Q: The target is a dehydratase from Pararhizobium mangrovi: MIDLESWFASGRRLRLGSRHFDEAEILSFARKYDPQRFDAEAARDTMFGGLCASGWHTTAAWMRANVDHWQARLAEARANGEAVPEFGPSPGFRELSWPRPVYAGETVTFHFAAIRSRALASRPGWHLMEHYGEGESEDGTLVMRFEGLFMVRP

The starting binder is a nanobody: QVQLVESGGGLVQAGGSLRLSCAASGRTSSIFIIGWFRQAQGKEREFVATIMWRNGRTYYTNSVKGRFTISRDDATNTVYLQMNSLKPEDTAIYYCAAKVYTPVPGTRVAGLADYWGQGTQVTVSS

This is the structural model for those sequences.
Amino acid sequence: MIDLESWFASGRRLRLGSRHFDEAEILSFARKYDPQRFDAEAARDTMFGGLCASGWHTTAAWMRANVDHWQARLAEARANGEAVPEFGPSPGFRELSWPRPVYAGETVTFHFAAIRSRALASRPGWHLMEHYGEGESEDGTLVMRFEGLFMVRP
Amino acid sequence: QVQLVESGGGLVQAGGSLRLSCAASGRTSSIFIIGWFRQAQGKEREFVATIMWRNGRTYYTNSVKGRFTISRDDATNTVYLQMNSLKPEDTAIYYCAAKVYTPVPGTRVAGLADYWGQGTQVTVSS
Repeated sequence: MIDLESWFASGRRLRLGSRHFDEAEILSFARKYDPQRFDAEAARDTMFGGLCASGWHTTAAWMRANVDHWQARLAEARANGEAVPEFGPSPGFRELSWPRPVYAGETVTFHFAAIRSRALASRPGWHLMEHYGEGESEDGTLVMRFEGLFMVRP
Repeated sequence: QVQLVESGGGLVQAGGSLRLSCAASGRTSSIFIIGWFRQAQGKEREFVATIMWRNGRTYYTNSVKGRFTISRDDATNTVYLQMNSLKPEDTAIYYCAAKVYTPVPGTRVAGLADYWGQGTQVTVSS
């Protein structure tokens, strides 16, 4: 049985990767998933002049980075003959916020931090992992943060 | 709080240059974007040029690209707007404004500035 606190490095803020947000990417996402900002003028911060990414774009980028990170970790552990946990579905998240816009040309670094886990009486062998997801711009300010949940079997 | 104090406005002939200054004081570490806005008589206030406080990225309205340059002096927390090749259409009250980082849950706040200066008049005569 895996020690989930150790395997997820509870109490440590793990770097998942970075994403550069250029104009073409911001507009492509908006046209596809955020119809209120389907062109450059709709996506522009009219007060401060910069083209802004949708908050959902930054959050989706976190999810991409998170999946890639844990898939790589699982593959490495398996190649080394290490026991690995089984990842299950997420029942949701809360406290999603976008403290400031991401402007075109910025690079955002994404992080994961395990908070705690608890056994699920209704699903023997399964635990619920609580964690933070964060996006931090190159200037050190948060651009996205949420509290996430997912099921995991050690 | 943040305080913003502008200077450098005046009367200049078309084709001339002016340099505006905006001295920021108070809790300046909370600023993430700052810049210049202008309001001509009878018109709405519009953005002119802005700069991200820490990383220095700049944004310009189309009508000033190639003529105006925004910059920041890290040592003095002063933002400058160098205005070259001035035109009568650049006549306006120029305001310094800043938006601060506030880690509060909510919507993406792409609109209003948190702090404004008093404004400085720029008049470009033909």

A: All structures and binding outcomes here are computed predictions, and none is a measurement.

Q: Numbering each chain sequentially, is the binder predicted to hold more tightly with phenylalanine 32 to tryptophan and tyrosine 101 to lysine?

A: No, predicted binding is essentially unchanged. In CDR1, Trp32 keeps phenylalanine's contacts with target Arg100 and Pro101 and adds Tyr103. In CDR3, Tyr101 lay against target Pro99, Thr141 and Leu142, whereas lysine only grazes Asp139 and Thr141. The binder shifts, and gain and loss may cancel. The starting design remains the template for further substitutions.

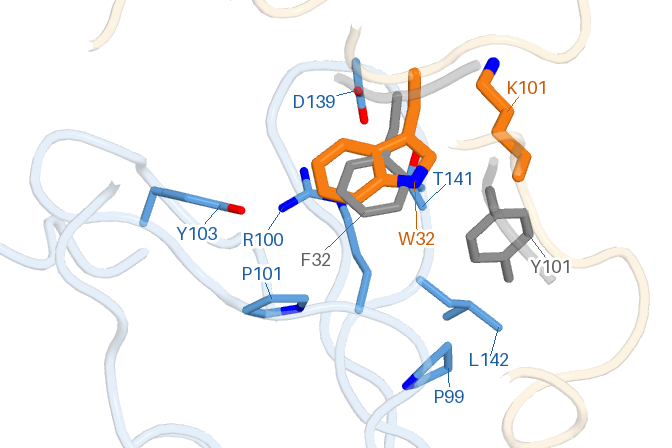
Phenylalanine 32 to tryptophan and tyrosine 101 to lysine, with old side chains gray, new ones orange, and target residues, including Pro99, Arg100 and Tyr103, blue. Here and below, any dashes link polar atoms that lie close in one sampled model; the text counts only contacts that most of the models share.

Q: Would arginine 57 to glycine with tyrosine 101 to isoleucine bind better or worse?

A: Worse than the template, by prediction. Arg57 in CDR2 hydrogen-bonds to the target's Gly105 backbone and forms a salt bridge with Glu138, which glycine's missing side chain rules out. The variant has no reliable placement, and either substitution could be responsible.

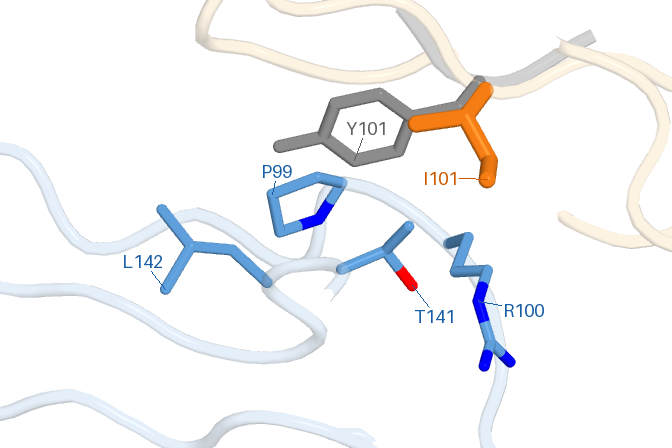
Tyrosine 101 to isoleucine near target Pro99, Thr141 and Leu142.

Q: Is the methionine 52 to arginine variant expected to bind worse?

A: Yes, worse in the prediction. Met52 in CDR2 rests against target Tyr103 and Glu106, while the arginine variant finds no convincing pose. Despite the nearby glutamate, this spot may suit an uncharged side chain.

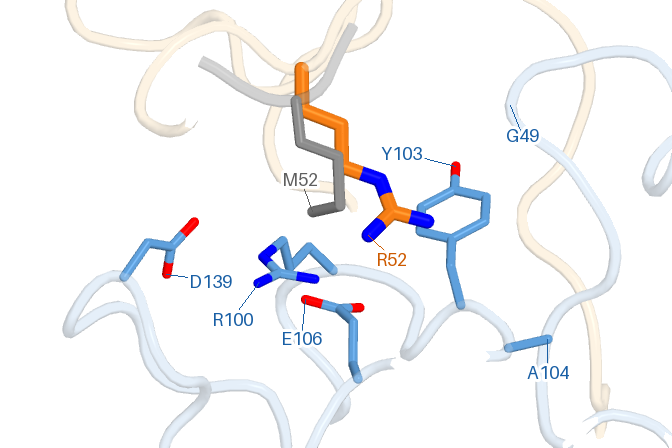
Methionine 52 to arginine near target Arg100, Tyr103 and Glu106.

Q: Are threonine 50 to serine and leucine 112 to phenylalanine favourable or unfavourable?

A: Favourable for predicted binding, and this variant becomes the template. Ser50 in CDR2 keeps threonine's contact with target Phe48 and the hydrogen bond to its backbone. In CDR3, Phe112 lies against target Met47, which leucine only brushed, and binder Tyr59 gains target Gly49. A closer fit on this loop may explain the gain, though the substitutions cannot be separated.

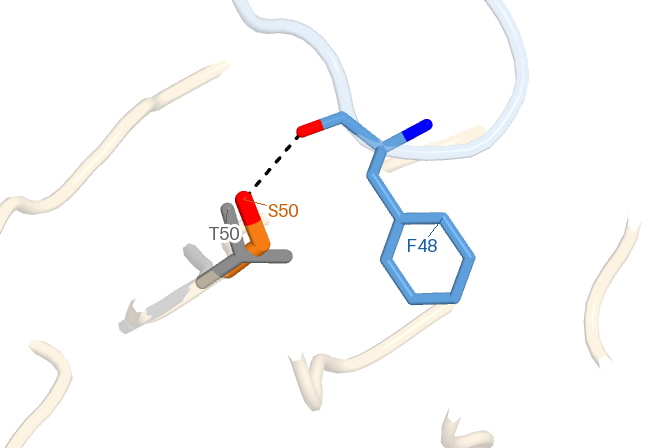
Threonine 50 to serine beside target Phe48.

Q: Does tyrosine 59 to asparagine with tyrosine 101 to threonine improve, impair or maintain binding?

A: It likely impairs it, according to the prediction. Tyr59 in CDR2 covers target Gly49, Gly50 and Tyr103, but asparagine reaches only Gly49. Thr101 retains only target Thr141, losing Pro99 and Leu142, including a hydrogen bond to the latter's backbone. Both smaller side chains probably bury too little surface.

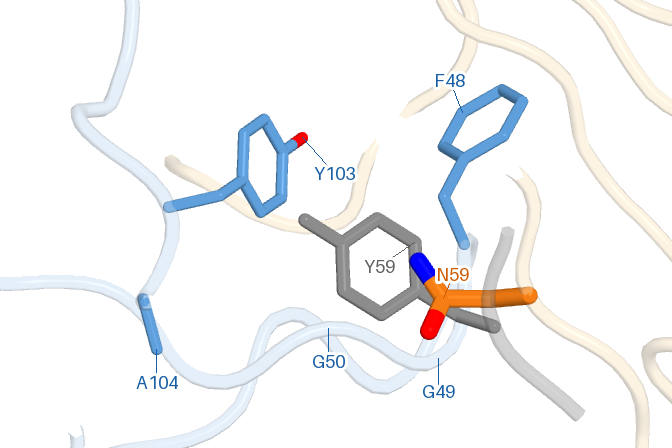
Tyrosine 59 to asparagine near target Gly49, Gly50 and Tyr103.

Q: Do glycine 35 to tyrosine and glycine 111 to methionine give tighter binding?

A: No, predicted binding is far weaker. Gly35 in CDR1 just skims target Phe48, and Gly111 in CDR3 skims Met47. No dependable pose emerges, perhaps because one or both positions lack room for a large side chain.

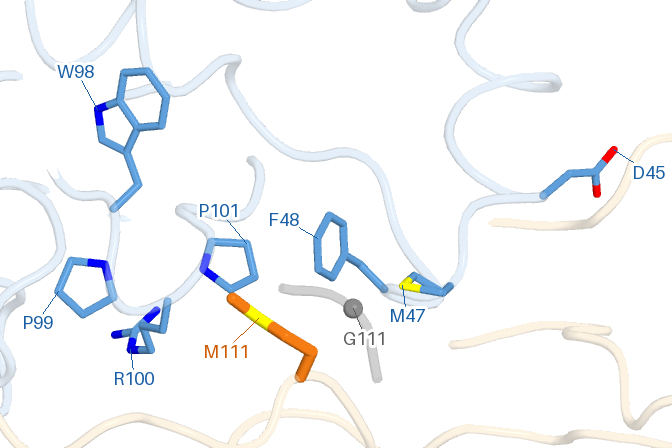
Glycine 111 to methionine, with target residues including Met47 and Phe48.

Q: Would methionine 52 to tyrosine with tyrosine 101 to glutamine do better or worse?

A: Far worse than the template, as modelled, and its placement is uncertain. A rigid ring may not fit where flexible Met52 meets target Tyr103 and Glu106, and polar glutamine may replace tyrosine poorly against target Pro99 and Leu142.

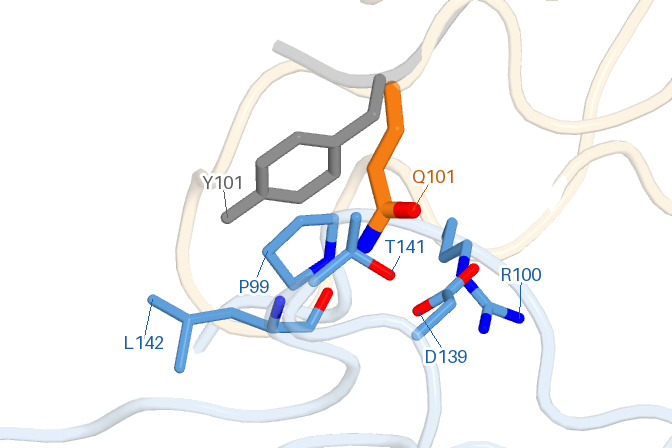
Tyrosine 101 to glutamine, overlaid on the template's pose near target Pro99, Thr141 and Leu142.

Q: Will phenylalanine 32 to tyrosine with proline 103 to arginine bind worse?

A: No, it is predicted to bind better, and both substitutions enter the template. Tyr32 meets target Arg100, Pro101 and Tyr103, just as phenylalanine does in the preceding template. Binder position 103, in CDR3, makes no lasting contact with either side chain. The contacts leave this gain unexplained.

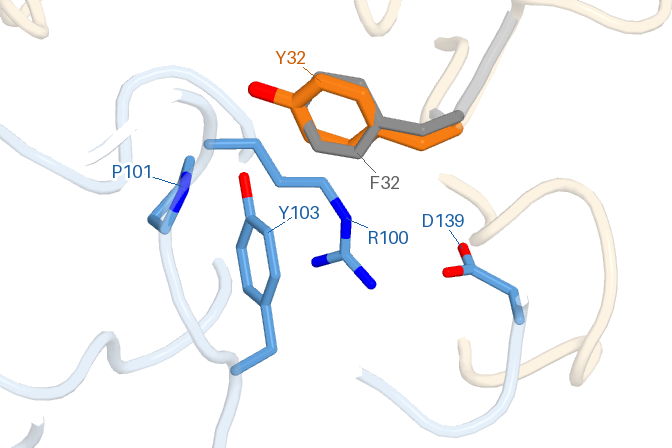
Phenylalanine 32 to tyrosine beside target Arg100, Pro101 and Tyr103.

Q: Are arginine 57 to asparagine and alanine 113 to aspartate favourable or unfavourable?

A: Strongly unfavourable in the prediction. Asn57 hydrogen-bonds to the target's Ala104 backbone in place of Gly105. Ala113 in CDR3 sat against target Phe48, but aspartate has no steady partner, and its charge probably suits that ring poorly. The binder shifts: its Tyr32 gains hydrogen bonds, but its Ile33 and Tyr59 lose target Tyr103.

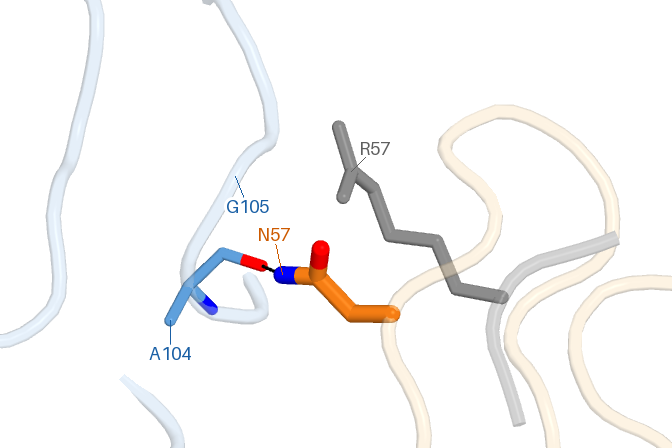
Arginine 57 to asparagine near target Ala104 and Gly105.

Q: Does isoleucine 33 to tryptophan with isoleucine 34 to methionine improve, impair or maintain binding?

A: It likely impairs it severely, with no trustworthy pose predicted. In CDR1, Ile33 nestles against target Phe48 and Tyr103, while Ile34 hardly reaches Phe48. Tryptophan may crowd those rings, though methionine could contribute.

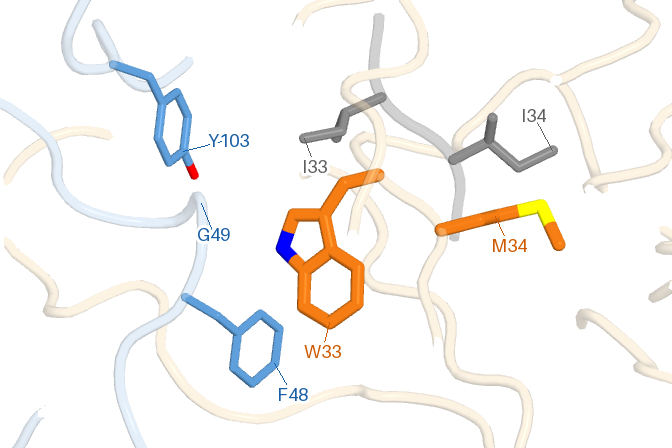
Isoleucine 33 to tryptophan and isoleucine 34 to methionine near target Phe48 and Tyr103.

Q: Does tyrosine 101 to leucine alone bind more tightly?

A: Yes, predicted binding is tighter, making this the template. Leucine keeps target Pro99 and Thr141 and trades Leu142 for Arg100, while binder Arg57 gains target Glu106. A compact nonpolar side chain may fit this patch better, although the earlier isoleucine, paired with a substitution at 57, shows no such benefit.

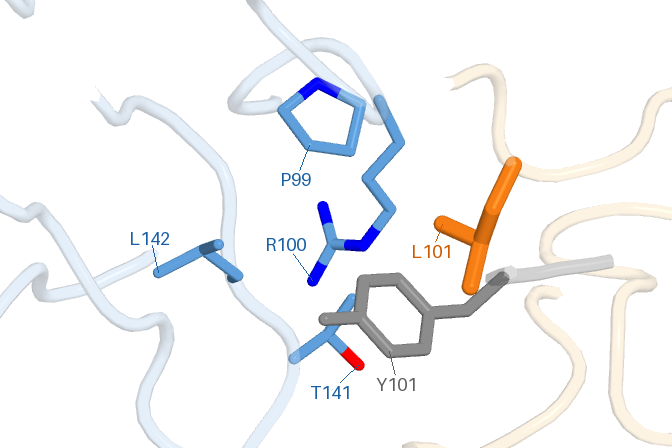
Tyrosine 101 to leucine near target Pro99, Arg100 and Thr141.

Q: Would arginine 54 to methionine with threonine 102 to isoleucine bind better or worse?

A: Far worse, by prediction. Arg54 in CDR2 hydrogen-bonds to target Thr141 and the Asp139 backbone, and Thr102 in CDR3 makes a backbone-to-backbone hydrogen bond with target Pro99. Neither replacement keeps a stable contact, and the binder shifts. These polar links probably help position it.

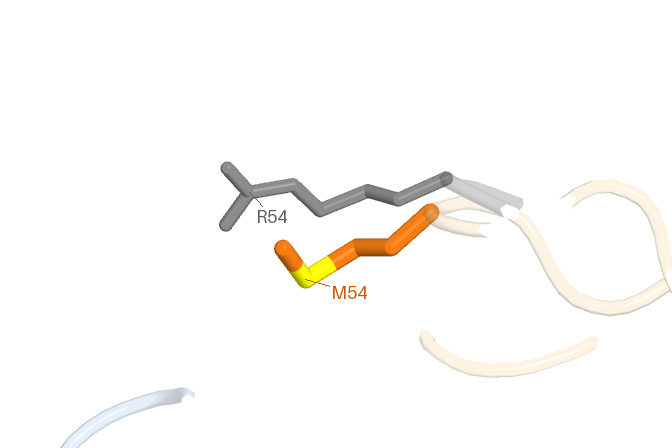
Arginine 54 to methionine, with the earlier binder overlaid on the variant's pose and no target residue near enough to draw.

Q: Is tyrosine 59 to tryptophan with phenylalanine 112 to glutamate going to bind worse?

A: No, better in the prediction, and both are carried forward. Trp59 covers the same target Gly49, Gly50 and Tyr103, where a broader ring may lie well over the glycines. Position 112 only brushes target Met47 before and after, so its ring appears dispensable. Binder Asn55 gains a hydrogen bond to target Asp139 and binder Pro105 meets Glu95, while binder Ile33 loses Tyr103. Neither substitution earns sole credit.

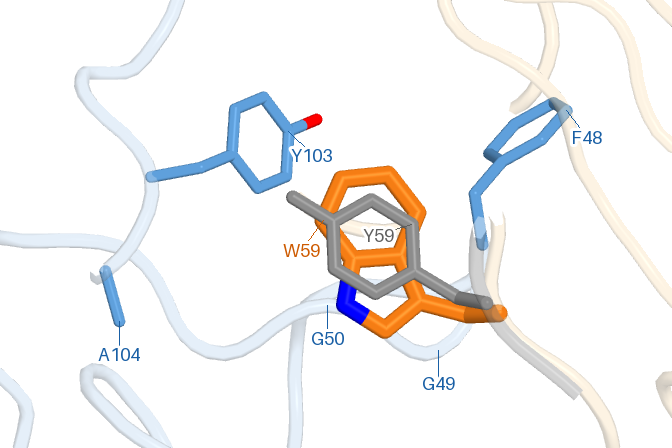
Tyrosine 59 to tryptophan near target Gly49, Gly50 and Tyr103.

Q: Are glycine 35 to asparagine and serine 50 to isoleucine favourable or unfavourable?

A: Very unfavourable for modelled binding, and the binder docks differently. Ile50 loses serine's hydrogen bond to the target's Phe48 backbone and only grazes Tyr103, while Asn35 has no steady contact. The missing hydroxyl and added bulk around Phe48 are both plausible causes.

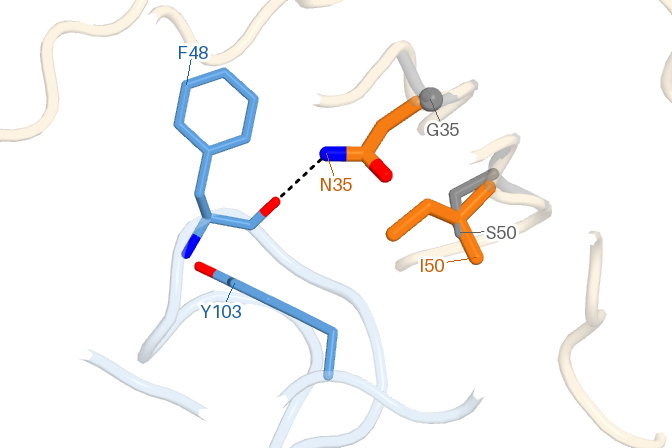
Serine 50 to isoleucine and glycine 35 to asparagine near target Phe48 and Tyr103, with the earlier binder overlaid on the variant's pose.

Q: Does leucine 101 to aspartate with glycine 111 to arginine improve, impair or maintain binding?

A: It likely impairs it greatly, as computed. Asp101 keeps only target Thr141, losing Pro99 and Arg100, and binder Thr102 and Asn55 lose their hydrogen bonds. Arg111, like glycine, merely skims target Met47. A short acid probably covers leucine's patch poorly, though arginine may share the blame.

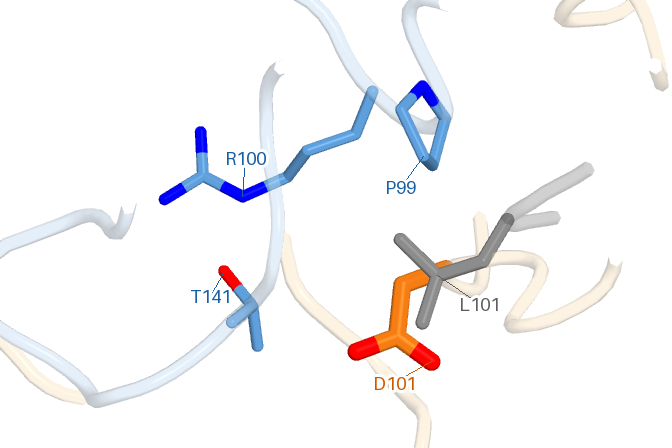
Leucine 101 to aspartate near target Pro99, Arg100 and Thr141.

Q: Do isoleucine 33 to leucine and asparagine 55 to phenylalanine give tighter binding?

A: No, predicted binding is weaker. Leu33 still meets target Phe48, but Phe55 in CDR2 exchanges asparagine's hydrogen bond to target Asp139 for contact with Glu138. A nonpolar ring probably suits this acidic loop less well.

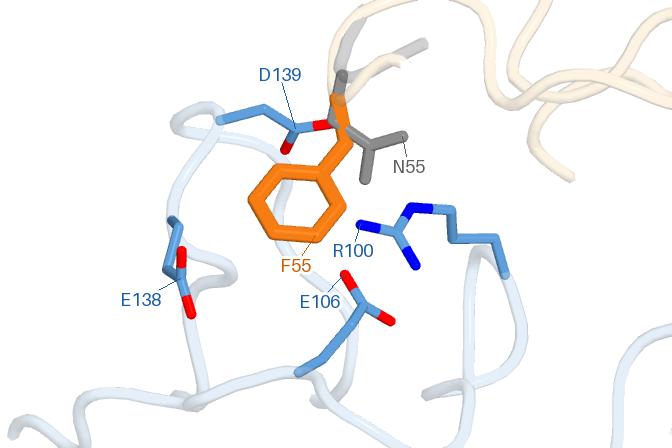
Asparagine 55 to phenylalanine near target Glu138 and Asp139.

Q: Which design comes out best overall?

A: The template carrying Tyr32, Ser50, Trp59, Leu101, Arg103 and Glu112, which has a confidently modelled interface and is predicted to bind far better than the start.

Its sequence is: QVQLVESGGGLVQAGGSLRLSCAASGRTSSIYIIGWFRQAQGKEREFVASIMWRNGRTWYTNSVKGRFTISRDDATNTVYLQMNSLKPEDTAIYYCAAKVLTRVPGTRVAGEADYWGQGTQVTVSS

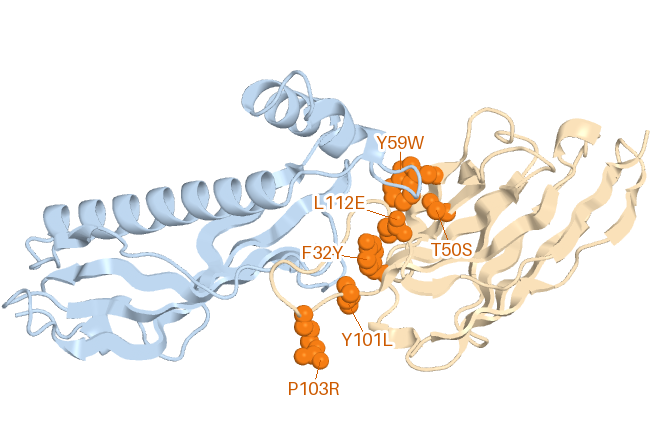
The final complex, with the target pale blue, the binder pale orange and side chains differing from the start as orange spheres.

Q: What does this target want from a binder?

A: The predictions favor a close, largely nonpolar fit around target Met47 and Phe48, from binder Ile33, Phe37, Phe47, Ala113 and Trp116, with a small hydroxyl side chain at 50 bonding to the Phe48 backbone. Around target Tyr103 they favor aromatic rings at binder 32 and 59 and methionine at 52. Binder Leu101 and the Thr102 backbone engage target Pro99, while Arg54, Asn55 and Arg57 supply polar links to the acidic loop at target Glu138 and Asp139.

They disfavor arginine at binder 52 and, on evidence from paired substitutions, added bulk at 33, 35, 50 or 111, acids at 101 or 113, a small side chain at 59, and loss of the polar CDR2 contacts.